Design review of a nanobody against a Bacteroidota DUF4397 domain-containing protein

Target sequence: MKSVKASLFIGLMLFFFASCNKPDSGASEPYPKQVNITYRVSSTMTNSLGLITYDNETGGQSSVSNPALPYSKTITKTVDKYDIITLGYFVNPAQTVKLEIVVDNQVVKSQVYTVPNAAMSYTFQ

Starting nanobody: QVQLVESGGGLVQPGGSLRLSCAASGFTGPILVMAWFRQAPGKEREGVSWLIAKDGSPTYVDSVKDRFTISRHNANNTVYLQMNMLKPEDTAIYYCAAFTMNRTTGDASLYNYWGQGTQVTVSS

Predicted complex (target, then binder):
Amino acid sequence: MKSVKASLFIGLMLFFFASCNKPDSGASEPYPKQVNITYRVSSTMTNSLGLITYDNETGGQSSVSNPALPYSKTITKTVDKYDIITLGYFVNPAQTVKLEIVVDNQVVKSQVYTVPNAAMSYTFQ
Amino acid sequence: QVQLVESGGGLVQPGGSLRLSCAASGFTGPILVMAWFRQAPGKEREGVSWLIAKDGSPTYVDSVKDRFTISRHNANNTVYLQMNMLKPEDTAIYYCAAFTMNRTTGDASLYNYWGQGTQVTVSS
């Protein structure tokens, strides 16, 4: 069975106490912490039938049938270190799809796909 | 192991009805979507109808809307496609599919599982 796994090459938030960093680059808050997560899905077509699925704020999966594209959904969630969040799609017909996960206004994962369906994940570090 | 088994295909006259069944077994994680696809001779496989497993929300492509009804029977993990007012252009192999999320290794993957297909032929 063929599976699509999103690359886990995610920007690691390095915890350094170097005072030469830019504003807002200071020490991360300890886990558990509350974050805003934005799931974005866009495509080369705007009227596609399809499905978007994502991890919701209660620890379950939510799905949206036939969403308008581009799609954006923001949730507020308390997360622990190594928690995993996911974003997936199905489109018909096949087209070029971009998935993004944004955490506290920073894109932590972005992938472009040309297959009819795929998913990716982000693991909190 | 994971299996999706379709049944209920056959030969039917235009205007007739068929009910397809898909029995799902062997899944270790939650099923997110149960779907029906079809492939006509010489054409690409296309989506027909699907259910969101969590709340049962159905979706239909325009060409089958108001003629086909997707449903499920939770007790035996079976998904159905009731096909009414069948037309010659509905002739195809119909496939059941399931889309799942697997987290068994601390990573998340979206998996696609497919049945073997059942033939539907609409001809006089």

The site lies almost entirely on the target's strands. The nanobody's CDR1, CDR2 and framework cover a hydrophobic patch formed by target Leu49, Leu51 and Phe90, while CDR3 reaches from that patch to target Asp55, Thr86 and the stretch from Asn117 to Ser121. Residues are numbered sequentially along each chain, not by an antibody scheme. All structures and effects on binding are computational predictions, not measurements.

The first mutant is F99L/G106F, in CDR3, where Phe99 rests against target Phe90 and Gly106 grazes target Ile84. It is predicted to be strongly affinity-reducing compared with the starting design. The mutant cannot be placed reliably on the target, so its contacts are unknown. Either the lost ring at 99 or the added bulk at 106 could be responsible.

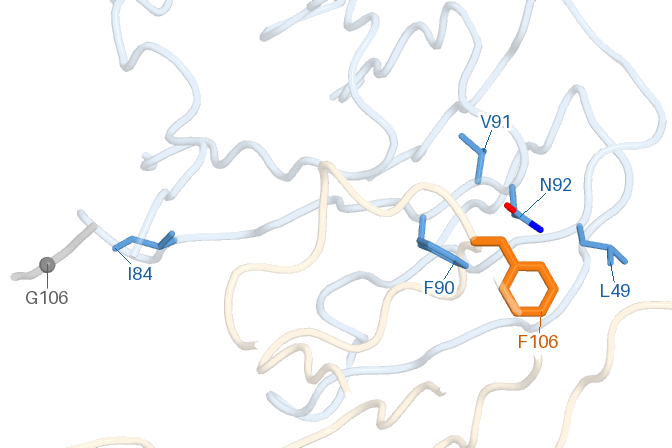
G106F is laid onto the earlier pose near target Ile84 and Phe90, with the old side chain in gray, the new in orange and target residues in blue. Throughout, dashed lines are the polar contacts of just the one model drawn; the text goes by what most predictions agree on, which may be fewer bonds.

The binder is changed by F99M alone, replacing the ring that meets target Phe90. What follows is a large predicted impairment of binding. Again no dependable pose emerges. Methionine is hydrophobic but flexible, which suggests that this position needs the flat, rigid face of a ring as well as nonpolar character.

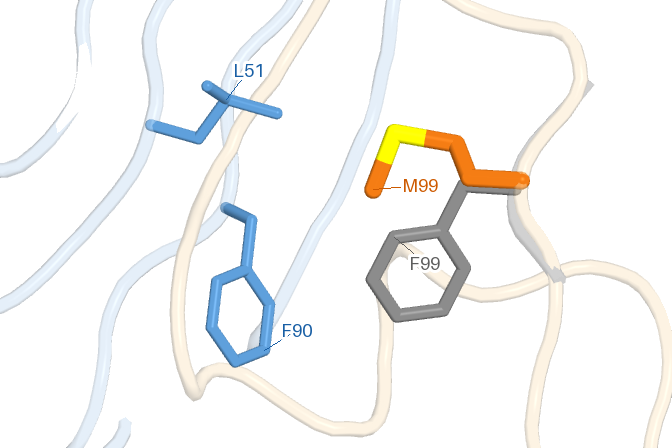
F99M is laid onto the earlier pose beside target Leu51 and Phe90.

R103V/Y113F replaces CDR3 Arg103, which forms a salt bridge with target Asp55, and Tyr113, which has no stable contact. What the pair produces is weaker predicted binding, and the starting design remains the current lead. The mutant's placement is uncertain. Valine cannot form the salt bridge, making it the likelier cause, though the mutations are not separated.

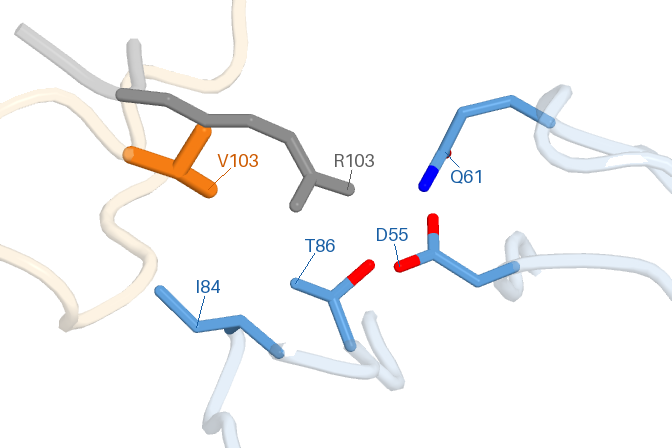
R103V is shown with target Asp55, Gln61, Ile84 and Thr86.

L110F/Y111S alters CDR3 Leu110, which lies against target Ala118 and Ala119, and Tyr111, which has no lasting contact. The computed classification is affinity-enhancing, and this mutant becomes the current lead. Phe110 meets target Tyr89, Asn117 and Ala118, Ser111 stays unengaged, and binder Met101 gains contact with target Thr53. The larger ring plausibly covers the strand surface better, although Y111S may also contribute.

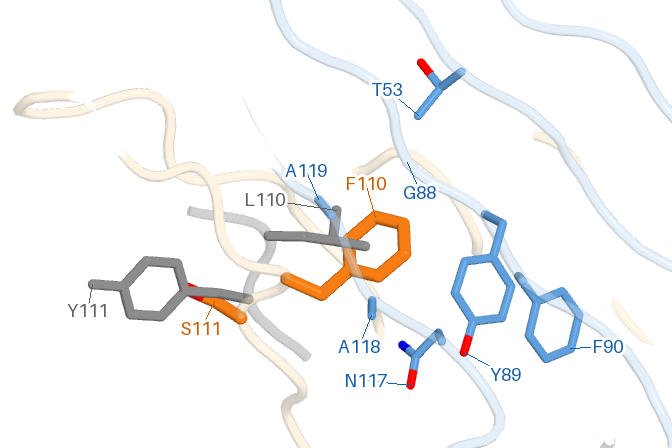
L110F/Y111S is shown with target Thr53, Tyr89 and Asn117 to Ala119.

The binder is next changed by S57T/M101L. Ser57 in CDR2 skims target Ser65, and Met101 in CDR3 sits against target Thr53 and Ala119. Predicted binding is enhanced, and both mutations are carried forward. Thr57 still only skims target Ser65, while Leu101 lightly touches target Thr53, Gln61, Thr86 and Ala119. These contacts do not explain the gain.

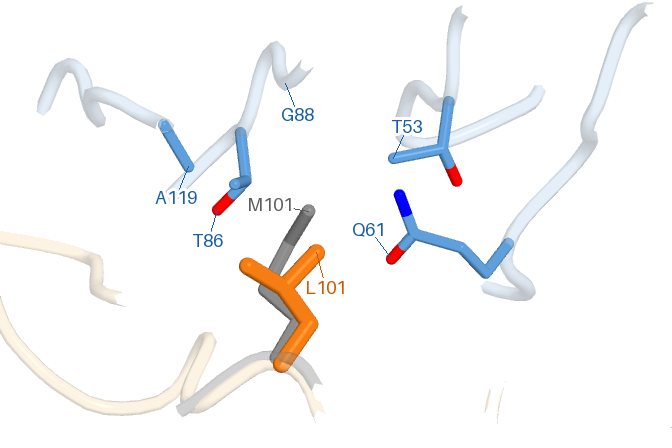
M101L is shown among target Thr53, Gln61, Thr86 and Ala119.

D107G/F110V replaces Asp107, now only brushing target Ser121, and Phe110, which covers target Tyr89 and Asn117 to Ala119. The pair produces weaker modelled binding than the current lead. Gly107 still brushes the serine, but Val110 no longer reaches target Tyr89. Binder Arg103 also loses its packing against target Gln61, as does binder Ala108 against target Ala119 and Met120. Valine may be too short, or glycine may loosen the loop.

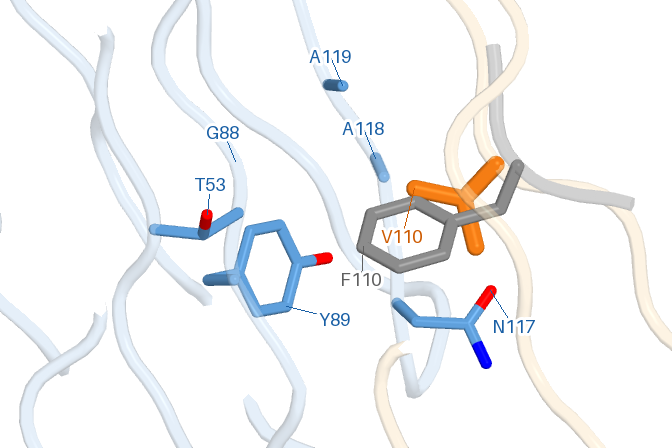
F110V is shown with target Tyr89 and Asn117 to Ala119.

In R103E/D107P, the outgoing Arg103 pairs with target Asp55, hydrogen-bonds to the backbone of target Gly59 and lies along target Gln61 and Thr86, while Asp107 grazes target Ser121. The prediction classes this mutant as strongly affinity-reducing. Glu103 keeps only a marginal contact with target Gln61, Pro107 skims target Ile84 and Ser121, and binder Ala108 loses its packing. Repulsion between the glutamate and target Asp55 is a likely cause, though proline could also distort CDR3.

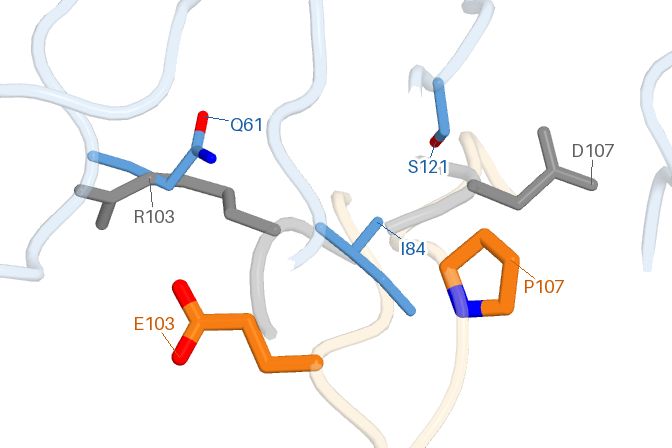
R103E/D107P is shown near target Gln61, Ile84 and Ser121, with the old binder laid onto the new pose.

The mutation A108M enlarges a CDR3 alanine that sits against target Ala119 and Met120. A large impairment of computed binding follows. Met108 contacts target Thr86 and Ser121 instead, and binder Arg103 stops packing against target Gln61. The longer side chain probably cannot fit where the methyl group sits and disturbs the loop's approach to the strand.

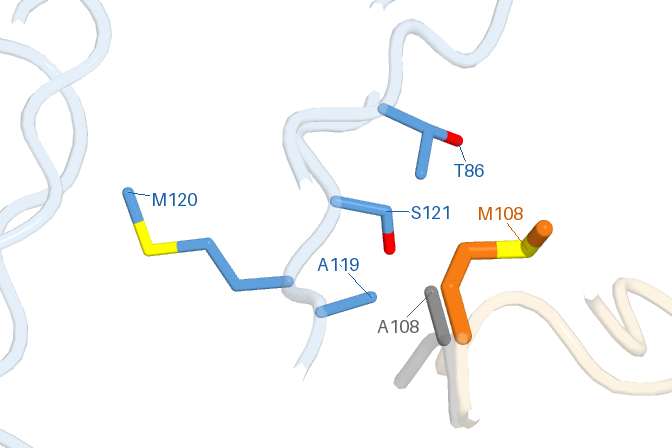
A108M is shown with target Thr86, Ala119, Met120 and Ser121.

G106H/F110Y changes Gly106, in light contact with target Ile84, Ser121 and Thr123, and adds a hydroxyl to the ring lying on target Tyr89 and Asn117 to Ala119. What it produces is weaker predicted binding. His106 grazes only target Ile84. Tyr110 hydrogen-bonds to target Thr53 and rests on target Gly88 and Ala119, giving up the ring's other contacts, while binder Arg103 and Ala108 lose some packing. The hydroxyl may pull the ring out of position, but the histidine's share is unknown.

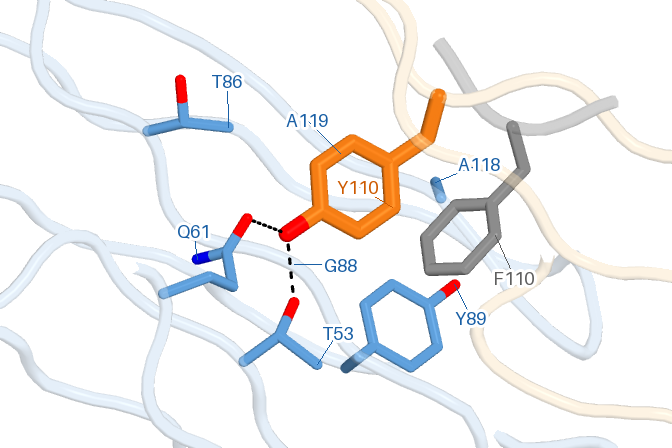
F110Y is shown with target Thr53, Gly88, Tyr89 and Ala119.

T59I/F99V replaces CDR2 Thr59, now hydrogen-bonded to target Asn66, and Phe99, the partner of target Phe90. Its computed classification is strongly affinity-reducing. Ile59 trades the hydrogen bond for packing against target Leu49 and Ser65. Val99 still meets target Phe90, joined by binder Val33, but binder Trp50, Arg103 and Phe110 lose packing against target Leu49, Gln61 and Tyr89, respectively. The result fits a need for phenylalanine at 99, although the lost hydrogen bond may matter too.

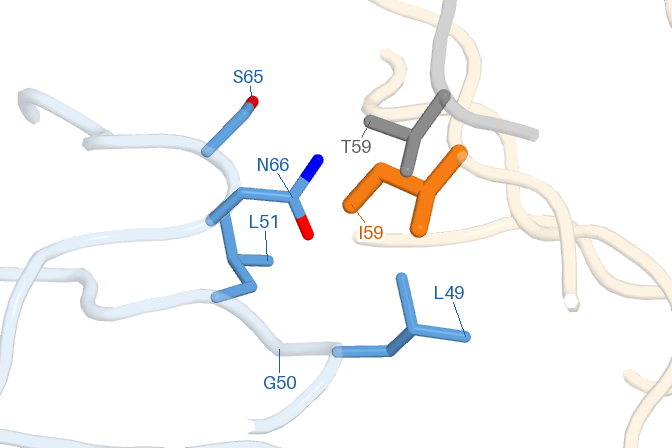
T59I is shown with target Leu49, Ser65 and Asn66.

The binder is changed by V33L/F99H, where CDR1 Val33 only just reaches target Leu51 and Phe99 lies on target Phe90. Modelled binding is impaired. Leu33 packs against both target residues, and His99 keeps the contact with target Phe90. Binder Phe110 gains packing against target Gly88, while binder Arg103 loses it against target Gln61. Histidine's smaller, polar ring may suit this hydrophobic patch poorly, outweighing any benefit from the leucine.

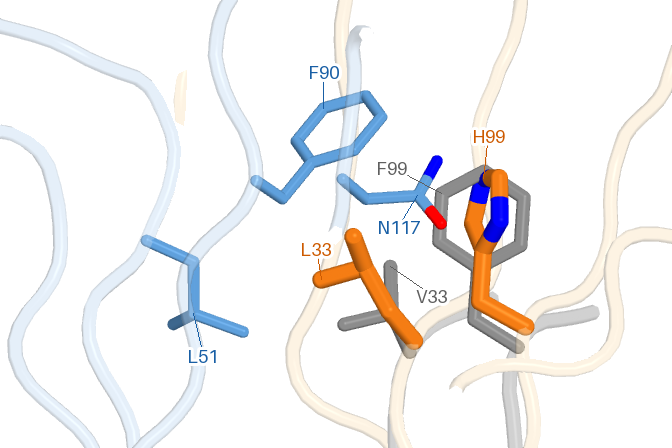
V33L/F99H is shown with target Leu51, Phe90 and Asn117.

V33I adds one carbon to the same valine at the edge of target Leu51. What it produces is tighter predicted binding, and the mutant becomes the current lead. Ile33 packs against both Leu51 and Phe90 of the target, with no other contacts changing. The gain belongs to this mutation alone and probably comes from filling a small hydrophobic gap.

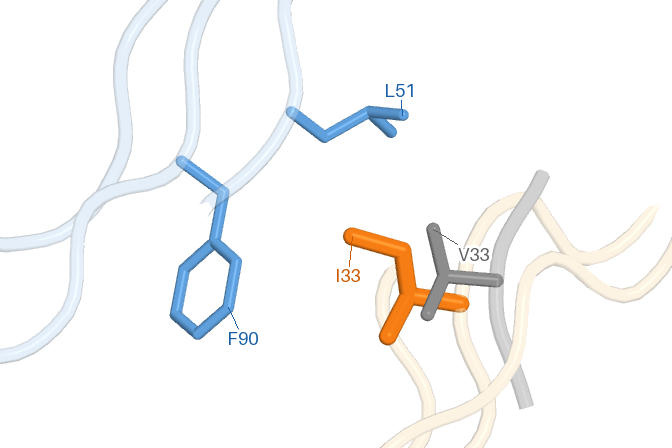
V33I is shown with target Leu51 and Phe90.

F110Y now appears on its own, at the ring covering target Tyr89 and Asn117 to Ala119. The prediction classes it as strongly affinity-reducing. Tyr110 again hydrogen-bonds to target Thr53, this time leaving target Tyr89 and Ala119. Binder Leu101 and Gly106 gain contacts with target Thr86 and Lys109, but binder Leu32, Ile52 and Thr59 lose theirs with target Leu51, Ser65 and Asn66, respectively. Accommodating the hydroxyl seems to shift the wider interface, at a cost the new hydrogen bond does not repay.

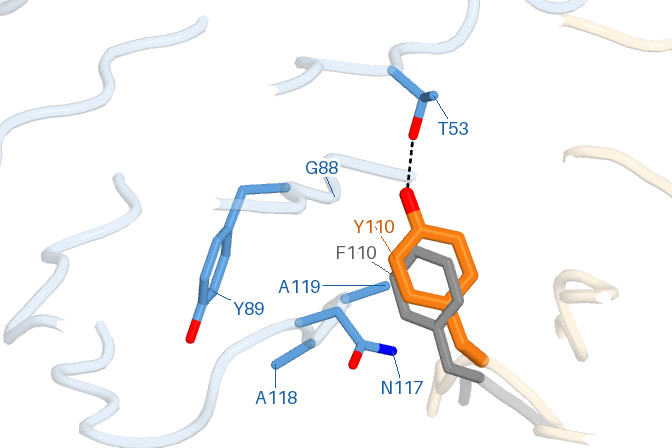
F110Y is shown with target Thr53, Tyr89 and Asn117 to Ala119.

CDR2 is changed by I52R/K54S. Ile52 rests on target Leu51 and Ser65, and Lys54 by now only brushes target Gln61. Enhanced binding is predicted, and both mutations join the current lead. Arg52 keeps the contact with target Leu51 and hydrogen-bonds to both the side chain and backbone of target Ser63, while Ser54 has no stable contact. Arginine plausibly helps by combining a nonpolar stem with a polar tip, although its effect is not isolated from K54S.

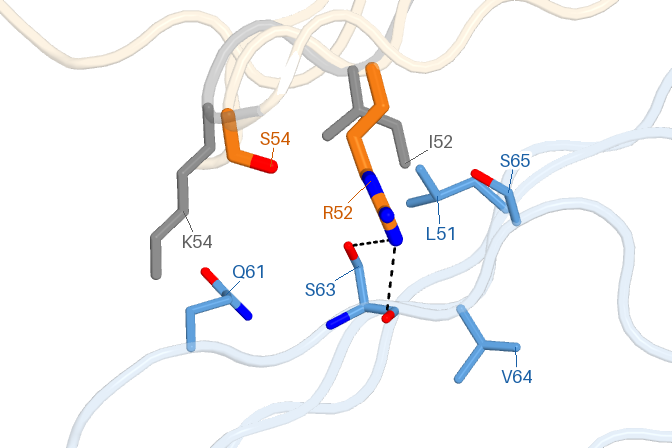
I52R/K54S is shown with target Leu51, Gln61, Ser63 and Ser65.

W50Y replaces the CDR2 tryptophan that spans target Leu49, Gly50, Phe90 and Asn92. It produces weaker computed binding and is not kept. Tyr50 lies along target Leu49 to Leu51 and hydrogen-bonds to the backbone of target Gly50, and binder Thr59 gains packing against target Asn66. The smaller ring no longer reaches target Phe90 or Asn92, which suggests that the indole's breadth is worth more than the added bond.

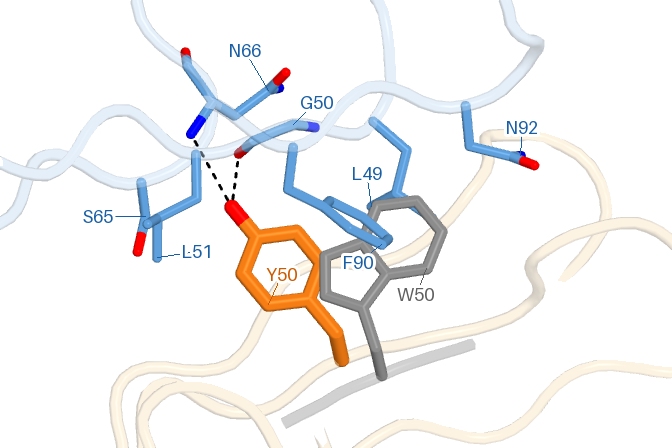
W50Y is shown with target Leu49, Gly50, Leu51, Phe90 and Asn92.

L101A/D107E alters two CDR3 residues: Leu101, which lightly touches target Thr53, Gln61, Thr86 and Ala119, and Asp107, which skims target Ser121. The mutant is predicted to be strongly affinity-reducing, and the current lead stands. Ala101 has no lasting contact, and Glu107 only grazes target Lys109 and Ser121. Binder Leu32 and Arg103 also lose packing against target Leu51 and Thr86, respectively. Despite its light contacts, the leucine may supply bulk that holds neighboring side chains in place, though the longer acidic side chain at 107 could also contribute to the loss.

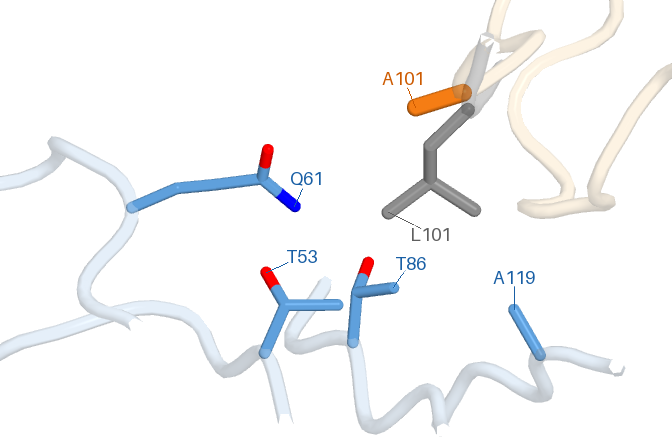
L101A is shown with target Thr53, Gln61, Thr86 and Ala119.

The best design overall carries V33I/I52R/K54S/S57T/M101L/L110F/Y111S. It is predicted to bind far better than the starting nanobody, and its interface is modelled with confidence.

Final sequence: QVQLVESGGGLVQPGGSLRLSCAASGFTGPILIMAWFRQAPGKEREGVSWLRASDGTPTYVDSVKDRFTISRHNANNTVYLQMNMLKPEDTAIYYCAAFTLNRTTGDASFSNYWGQGTQVTVSS

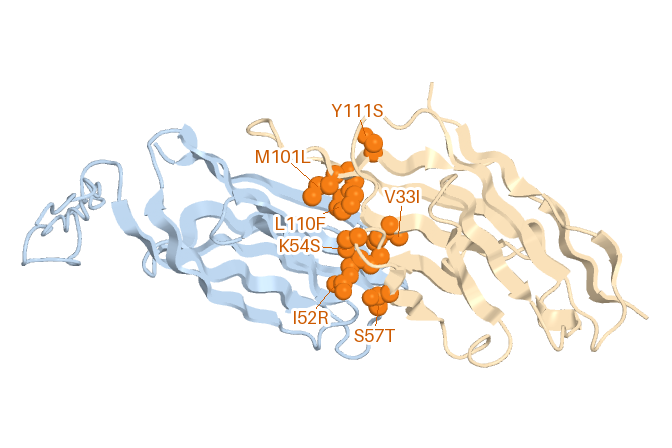
The final complex is shown with the target in pale blue, the binder in pale orange and the side chains that differ from the start as orange spheres.

The predictions favor broad hydrophobic cover of target Leu49, Leu51 and Phe90. On the binder, that means tryptophan at 50, phenylalanine at 99 and isoleucine at 33, supported by Leu32 and Phe37. Along target Asn117 to Ser121, they favor phenylalanine at binder position 110, where it also reaches target Tyr89, and a small alanine at 108. Polar contacts surround this packing: binder Arg103 pairs with target Asp55, and binder Arg52, Thr59 and Asn112 hydrogen-bond to target Ser63, Asn66 and Asn117, respectively. The case for these polar residues is less direct, since none is mutated alone.

The predictions disfavor added bulk at binder position 108, tyrosine at 50 or 110, and every mutant tried that replaces Phe99 or Arg103, as well as the pairing of alanine at 101 with glutamate at 107. On this surface they favor new hydrogen bonds that keep the packing on the target's hydrophobic residues, and disfavor those gained at the expense of an aromatic ring's contacts.